The target was a metallophosphoesterase from an unclassified Streptomyces, possibly a single domain of it.

Target sequence: MAGTRIHVVSDVHGNAKDLARAGEGADALVCLGDLVLFLDYRDHSRGIFPDLFGAEAATRVVELRTARRFEEARAFQRTLWAGIDREQALEAAVRRQYAELFAAFPTPTYATYGNVDVPRLWPEYARPSTP

Starting nanobody, numbered sequentially: QVQLVESGGGLVQPGGSLRLSCAASGSISSFNITGWYRQAPGEQRESVASMTRKGYTFYADSVKGRFTISRDNAKNTVALQMNSLKPEDTAVYYCHANLYADRKLTEYWGQGTQVTVSS

Computed backbone of the complex, before any changes:
Amino acid sequence: MAGTRIHVVSDVHGNAKDLARAGEGADALVCLGDLVLFLDYRDHSRGIFPDLFGAEAATRVVELRTARRFEEARAFQRTLWAGIDREQALEAAVRRQYAELFAAFPTPTYATYGNVDVPRLWPEYARPSTP
Amino acid sequence: QVQLVESGGGLVQPGGSLRLSCAASGSISSFNITGWYRQAPGEQRESVASMTRKGYTFYADSVKGRFTISRDNAKNTVALQMNSLKPEDTAVYYCHANLYADRKLTEYWGQGTQVTVSS
């Protein structure tokens, strides 16, 4: 007797193409969240941070954190954020990532947010997944 | 040395429209953030609309749905289309840009253009 095939994914971090393929061969997809990519330490052009401040600024933050110069990293980031409205910018950037990622979910998908997600925005993008 | 020059301000009736333009003397595509701030007499300067290098836009809540920021890289301009203007939109509007390059954060500001919405 064949059982129901369910795929489980987590730590998506902005990878809509992998998410779209994750449900292939399954009856449903379960997504455990962590959809947002803020800054990729291996590719400083990827994420919300370089989208706002550029890859050179992202490289500088990674350099400082890797050298364990944490207060300098915080001070540098405060300078960058002072030139921009943080709440407006973060909401817009997260909305763009959610729009792409939620559109990539196969049907049906059962999803919950992780600790890097913004739960208040999920109802706008999450498609109903009825039991 | 980049210079930003605003134009298009003026006097308009409530409900009217204006289009502000900001011309840059350097390549506008090189900025990380370009946008518009405004300051009314006796108030702090506030962000109105901004655009990232990749074209992400964001707006103050008070102008969402009424204002639209756009960019023309060929003309080196950033524009703010302001519709459904209200008296509370009266302010000096400043073009703003920033860039982090060569380990230096540089900010550029225009001189400002007056927008007055009066019945």

No measurements stand behind these structures or binding outcomes; all were computed.

## Mutant 1: Asp102Glu

The binder's Asp102 hydrogen-bonded through its backbone to target Glu56, despite their like charges. The model suggested that Asp102Glu left affinity where it was. The glutamate made no lasting contact, so the bond probably mattered little. The starting design remained the parent.

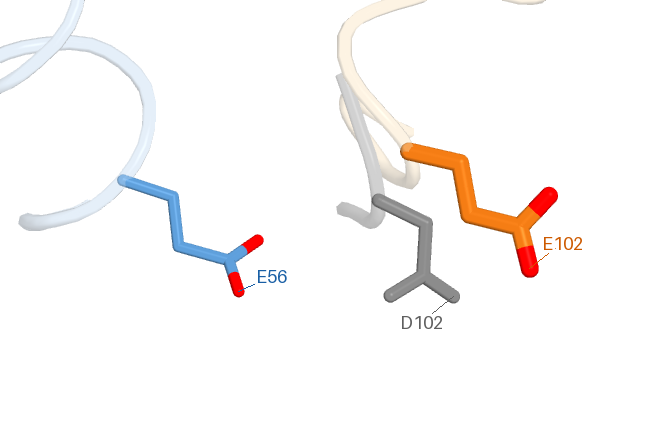
Asp102Glu near target Glu56, with the old side chain gray, the new one orange and target residues blue. Each close-up shows one of several predicted models, with close polar atoms joined by dashes; the description keeps to bonds found in a majority of the models.

## Mutant 2: Ile33Val and Tyr56Val

Binder Ile33 rested on target Ile84, while binder Tyr56 hydrogen-bonded to target Asp51 and lay against it and Arg96. According to the prediction, these swaps made the binder better at holding the target, and this became the parent. The pose shifted: Val33 reached target Phe53 as well as Ile84, Val56 made no stable contact, and framework Ser47 hydrogen-bonded to the backbone of target Gly83. Smaller side chains may have allowed better seating, though neither swap was tested alone.

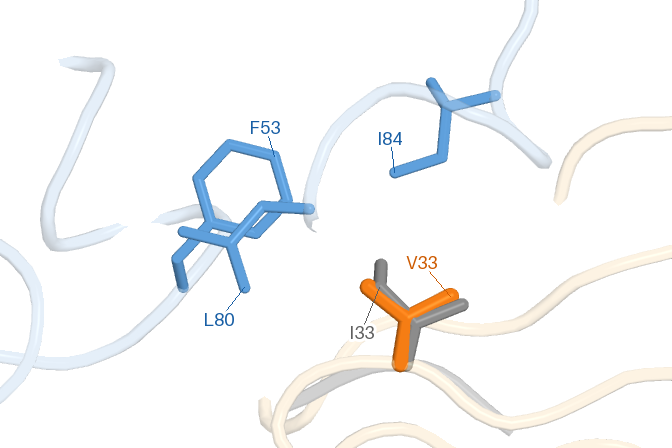
Ile33Val with target Phe53, Leu80 and Ile84, the old binder superposed on the new pose.

## Mutant 3: Leu105Arg

Binder Leu105 sat against target Phe76, Thr79 and Leu80. With Leu105Arg, the computed verdict was severe impairment. No reliable pose emerged, probably because this largely hydrophobic patch could not accommodate a long, charged side chain.

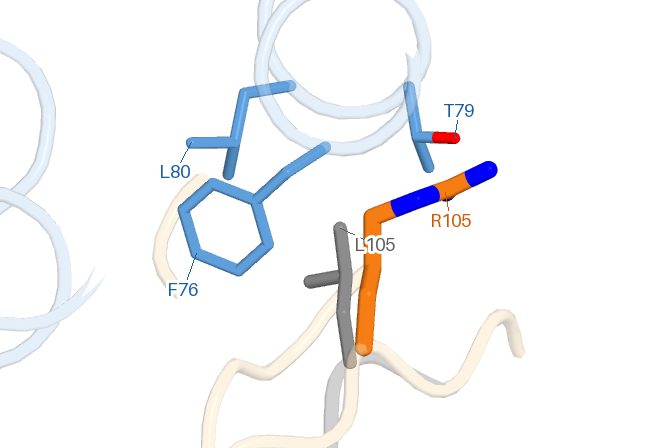
Leu105Arg overlaid on the parent's pose, with target Phe76, Thr79 and Leu80.

## Mutant 4: Ser50Trp and Arg53Gln

Binder Ser50 hydrogen-bonded to the backbone of target Gly83, and binder Arg53 only grazed target Leu52 and Phe53. Predicted binding deteriorated sharply against the parent, with no convincing placement. Crowding by tryptophan was a plausible cause, but the glutamine could not be cleared.

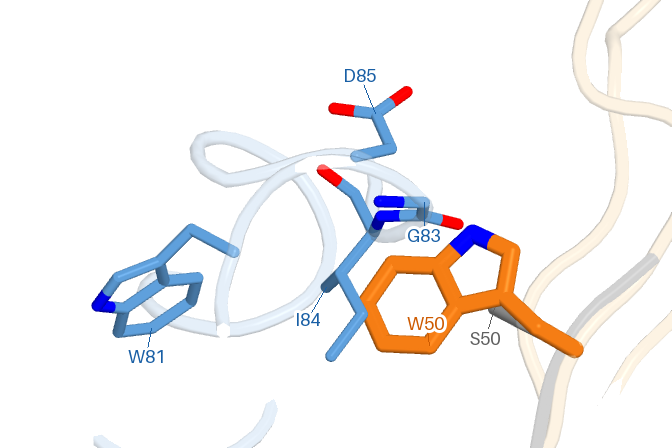
Ser50Trp overlaid on the parent's pose, with target Trp81, Gly83, Ile84 and Asp85.

## Mutant 5: Asn32Ser

Binder Asn32 hydrogen-bonded to the backbone of target Phe53 and touched Leu80. Checked in silico, Asn32Ser looked like a downgrade. The pose became uncertain; serine may have been too short to fill the space beside target Leu80.

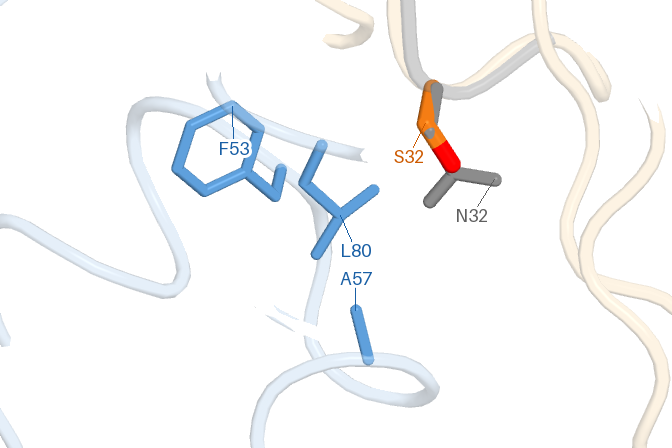
Asn32Ser with target Phe53, Ala57 and Leu80.

## Mutant 6: Tyr100Trp and Arg103Val

Binder Tyr100 lay against target Glu56, Ala57, Arg60 and Phe76. Binder Arg103 formed a salt bridge with target Glu63, close to the like-charged Arg60. The doubly swapped form was predicted to grip far less tightly and could not be placed with confidence. The bulkier ring, the loss of arginine's reach and charge, or both could have been responsible.

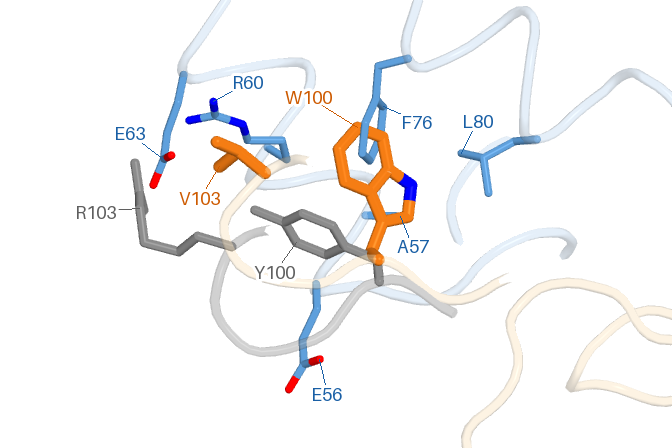
Tyr100Trp and Arg103Val overlaid on the parent's pose, with target Glu56, Ala57, Arg60, Glu63, Phe76 and Leu80.

## Mutant 7: Asn32Asp and Tyr100Phe

These swaps revisited binder Asn32, beside target Phe53 and Leu80, and binder Tyr100, on target Glu56, Ala57, Arg60 and Phe76. The model suggested much lower affinity and offered no dependable pose. A negative charge in hydrophobic surroundings seemed the likelier culprit, though the missing hydroxyl was not tested separately.

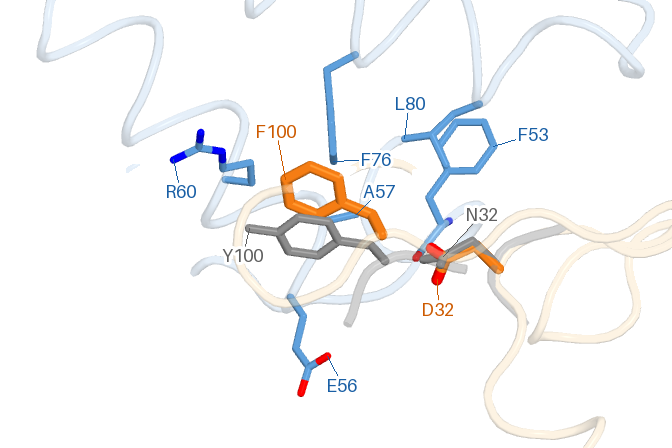
Asn32Asp and Tyr100Phe overlaid on the parent's pose, with target Phe53, Glu56, Ala57, Arg60, Phe76 and Leu80.

## Mutant 8: Thr52Ser

Binder Thr52 leaned on target Leu52. According to the prediction, Thr52Ser made the binder no better or worse. Serine kept the contact, suggesting the methyl group was dispensable, and binder Arg53 gained a backbone-to-backbone hydrogen bond with target Leu52. The parent was retained.

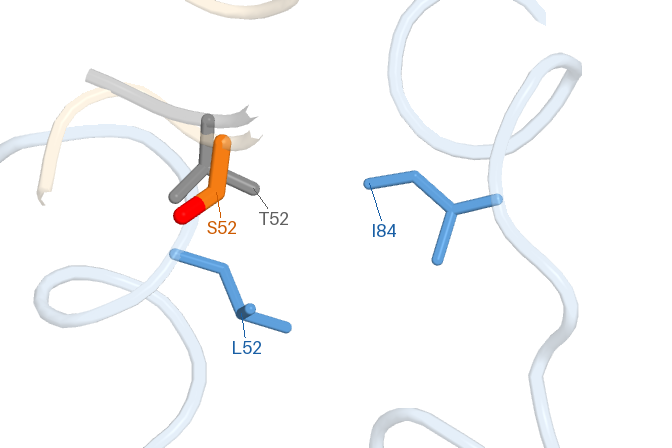
Thr52Ser with target Leu52 and Ile84.

## Mutant 9: Arg53Lys

Binder Arg53 only brushed target Leu52 and Phe53. For Arg53Lys, the computed verdict was improvement, and it was carried forward. Lys53 made a backbone hydrogen bond with target Leu52, and binder Val56 settled onto that leucine. The same bond had brought no gain in mutant 8, so the added packing may have mattered more.

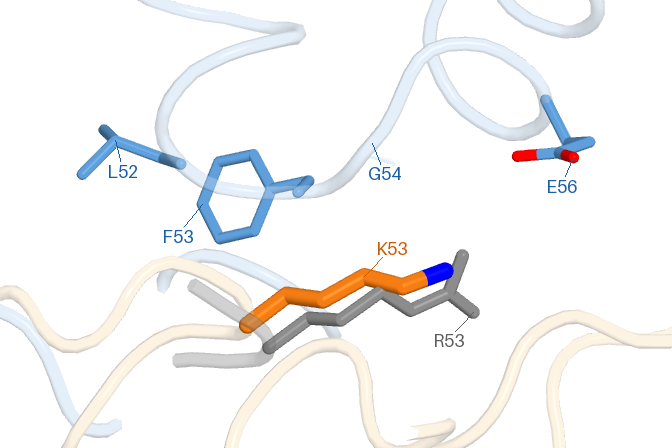
Arg53Lys with target Leu52, Phe53, Gly54 and Glu56.

## Mutant 10: Tyr100Leu

Binder Tyr100 still contacted target Glu56, Ala57, Arg60 and Phe76. With Tyr100Leu, predicted binding improved, giving a new parent. Leucine kept all these partners. Binder Arg103 gained packing and a backbone hydrogen bond with target Arg60, and binder Lys54 met target Leu52, although Lys53 lost its backbone bond. The smaller side chain perhaps let the CDR3 loop settle closer.

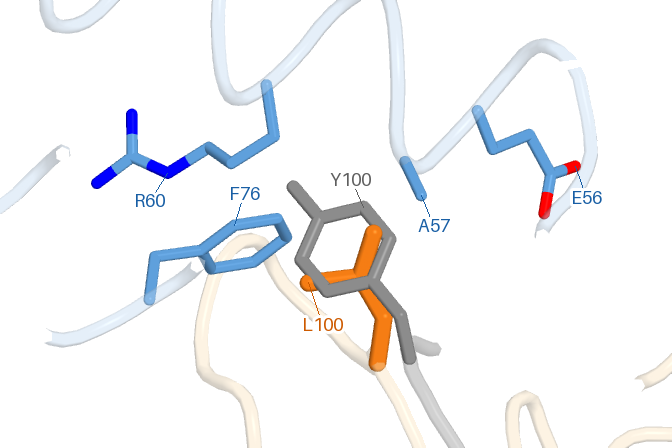
Tyr100Leu with target Glu56, Ala57, Arg60 and Phe76.

## Mutant 11: Val33Ala and Leu105Val

Binder Val33 touched target Phe53, Leu80 and Ile84, and binder Leu105 covered target Phe76, Thr79 and Leu80. In silico, the pair looked like a major downgrade. Ala33 kept only Ile84, Val105 no longer reached Leu80, and binder Asn32 and Thr52 lost hydrogen bonds to the target backbone. Trimming both side chains probably left the hydrophobic center underfilled.

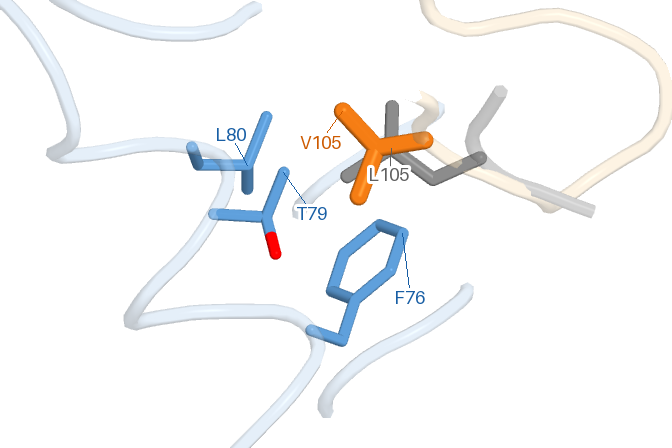
Leu105Val with target Phe76, Thr79 and Leu80.

## Mutant 12: Arg103Lys

Binder Arg103 had its packing and backbone bond with target Arg60, plus the salt bridge to Glu63. The Arg103Lys form was predicted to grip about as tightly, and the parent stayed. Lysine kept the Arg60 contacts but lost the bridge, which therefore seemed nonessential, although a new backbone bond from binder Tyr59 to target Gln88 may have compensated.

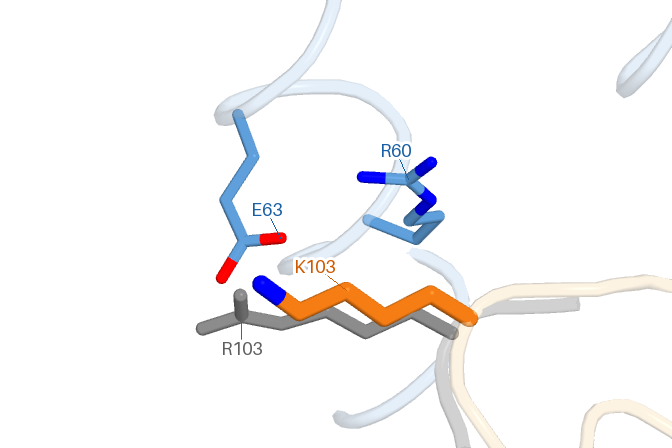
Arg103Lys with target Arg60 and Glu63.

## Mutant 13: Tyr59Asp

Binder Tyr59 scarcely touched target Gln88. The model suggested that Tyr59Asp left affinity essentially unchanged, and the swap was not kept. Aspartate was equally peripheral, which probably explained why so different a side chain was tolerated.

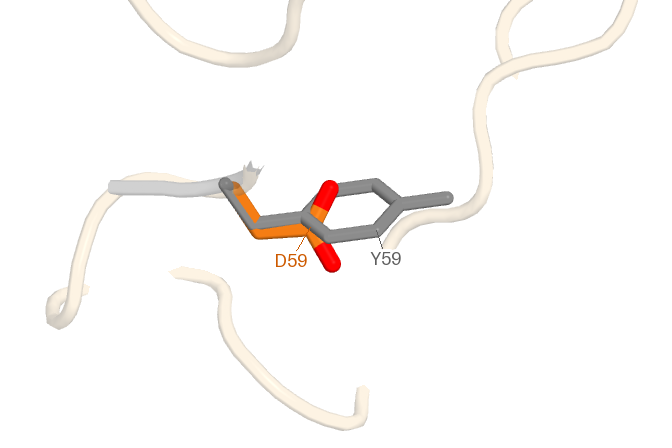
Tyr59Asp, with no target residue near enough to draw.

## Mutant 14: Asn32Leu and Phe58Thr

Binder Asn32 still touched target Leu80 and bonded to the Phe53 backbone, while binder Phe58 lay on target Ile84, Gln88 and Ala89. According to the prediction, these swaps made the binder far better at holding the target, and both were carried forward. Leu32 gave up the hydrogen bond and nestled against target Ala57 and Leu80. Thr58 hydrogen-bonded to the backbone of target Asp85 and contacted Asp85, Gln88 and Ala89. Each seemed better matched to its surroundings, one hydrophobic and one more polar, but the credit could not be divided.

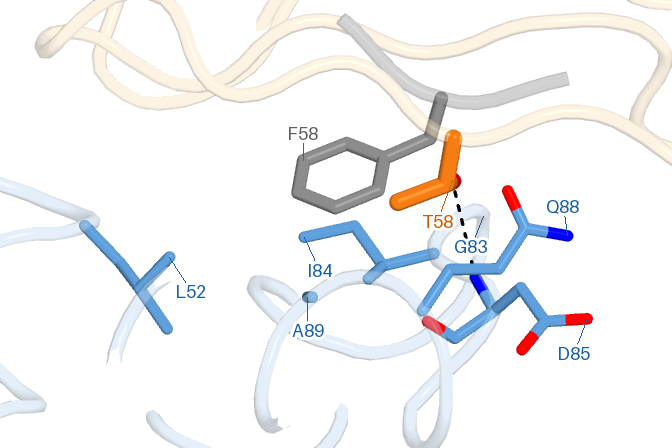
Phe58Thr with target Leu52, Gly83, Ile84, Asp85, Gln88 and Ala89.

## Mutant 15: Leu32Val and Val56Phe

Binder Leu32 touched target Ala57 and Leu80, and binder Val56 touched target Leu52 and Ala89. With both swaps, the computed verdict was impairment. Val32 kept only Leu80, while Phe56 spread across target Leu52, Ala92, Ala93 and Arg96. Binder Leu100 traded target Arg60 for Ala57, and binder Glu107 left target Thr79. Either the shorter side chain or the larger ring may have disturbed the seating.

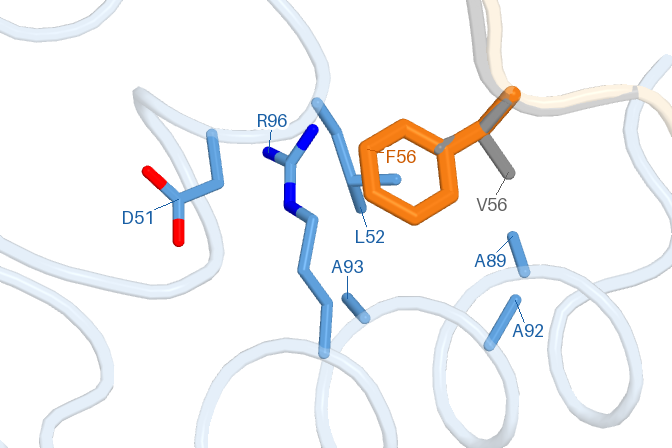
Val56Phe with target Asp51, Leu52, Ala89, Ala92, Ala93 and Arg96.

## What the target wanted

Mutant 14 was the best design, with a confidently modelled interface and far stronger predicted binding than the start. It carried Asn32Leu, Ile33Val, Arg53Lys, Tyr56Val, Phe58Thr and Tyr100Leu.

Final sequence: QVQLVESGGGLVQPGGSLRLSCAASGSISSFLVTGWYRQAPGEQRESVASMTKKGVTTYADSVKGRFTISRDNAKNTVALQMNSLKPEDTAVYYCHANLLADRKLTEYWGQGTQVTVSS

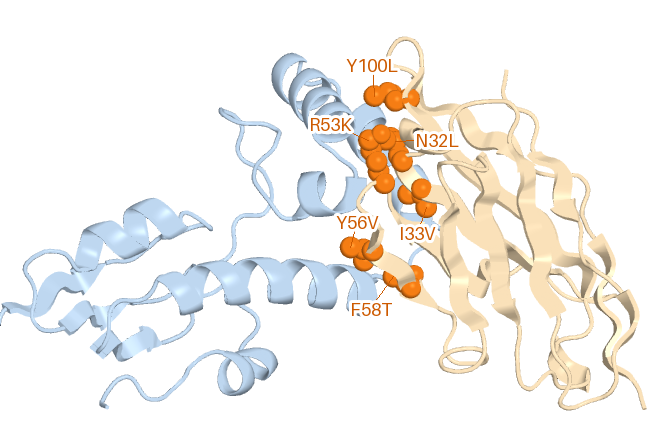
The final complex, with the target pale blue, the binder pale orange and side chains changed from the start as orange spheres.

The predictions favored medium-sized aliphatic side chains at the center: binder Leu32, Val33, Leu100 and Leu105, covering target Phe53, Ala57, Phe76, Leu80 and Ile84. Around these, binder Tyr37, Ser47, Thr52 and Thr58 hydrogen-bonded to exposed target backbone at Gly83, Leu52 and Asp85, while binder Lys53, Lys54 and Val56 gathered around target Leu52. Arginine or lysine served at binder position 103, and positions 52, 59 and 102 tolerated the swaps tried.

The predictions disfavored arginine at binder position 105 and serine at 32. On the weaker evidence of paired swaps, they also argued against aspartate or valine at 32, shrinking 33 and 105 together, and placing large rings at 50, 56 or 100.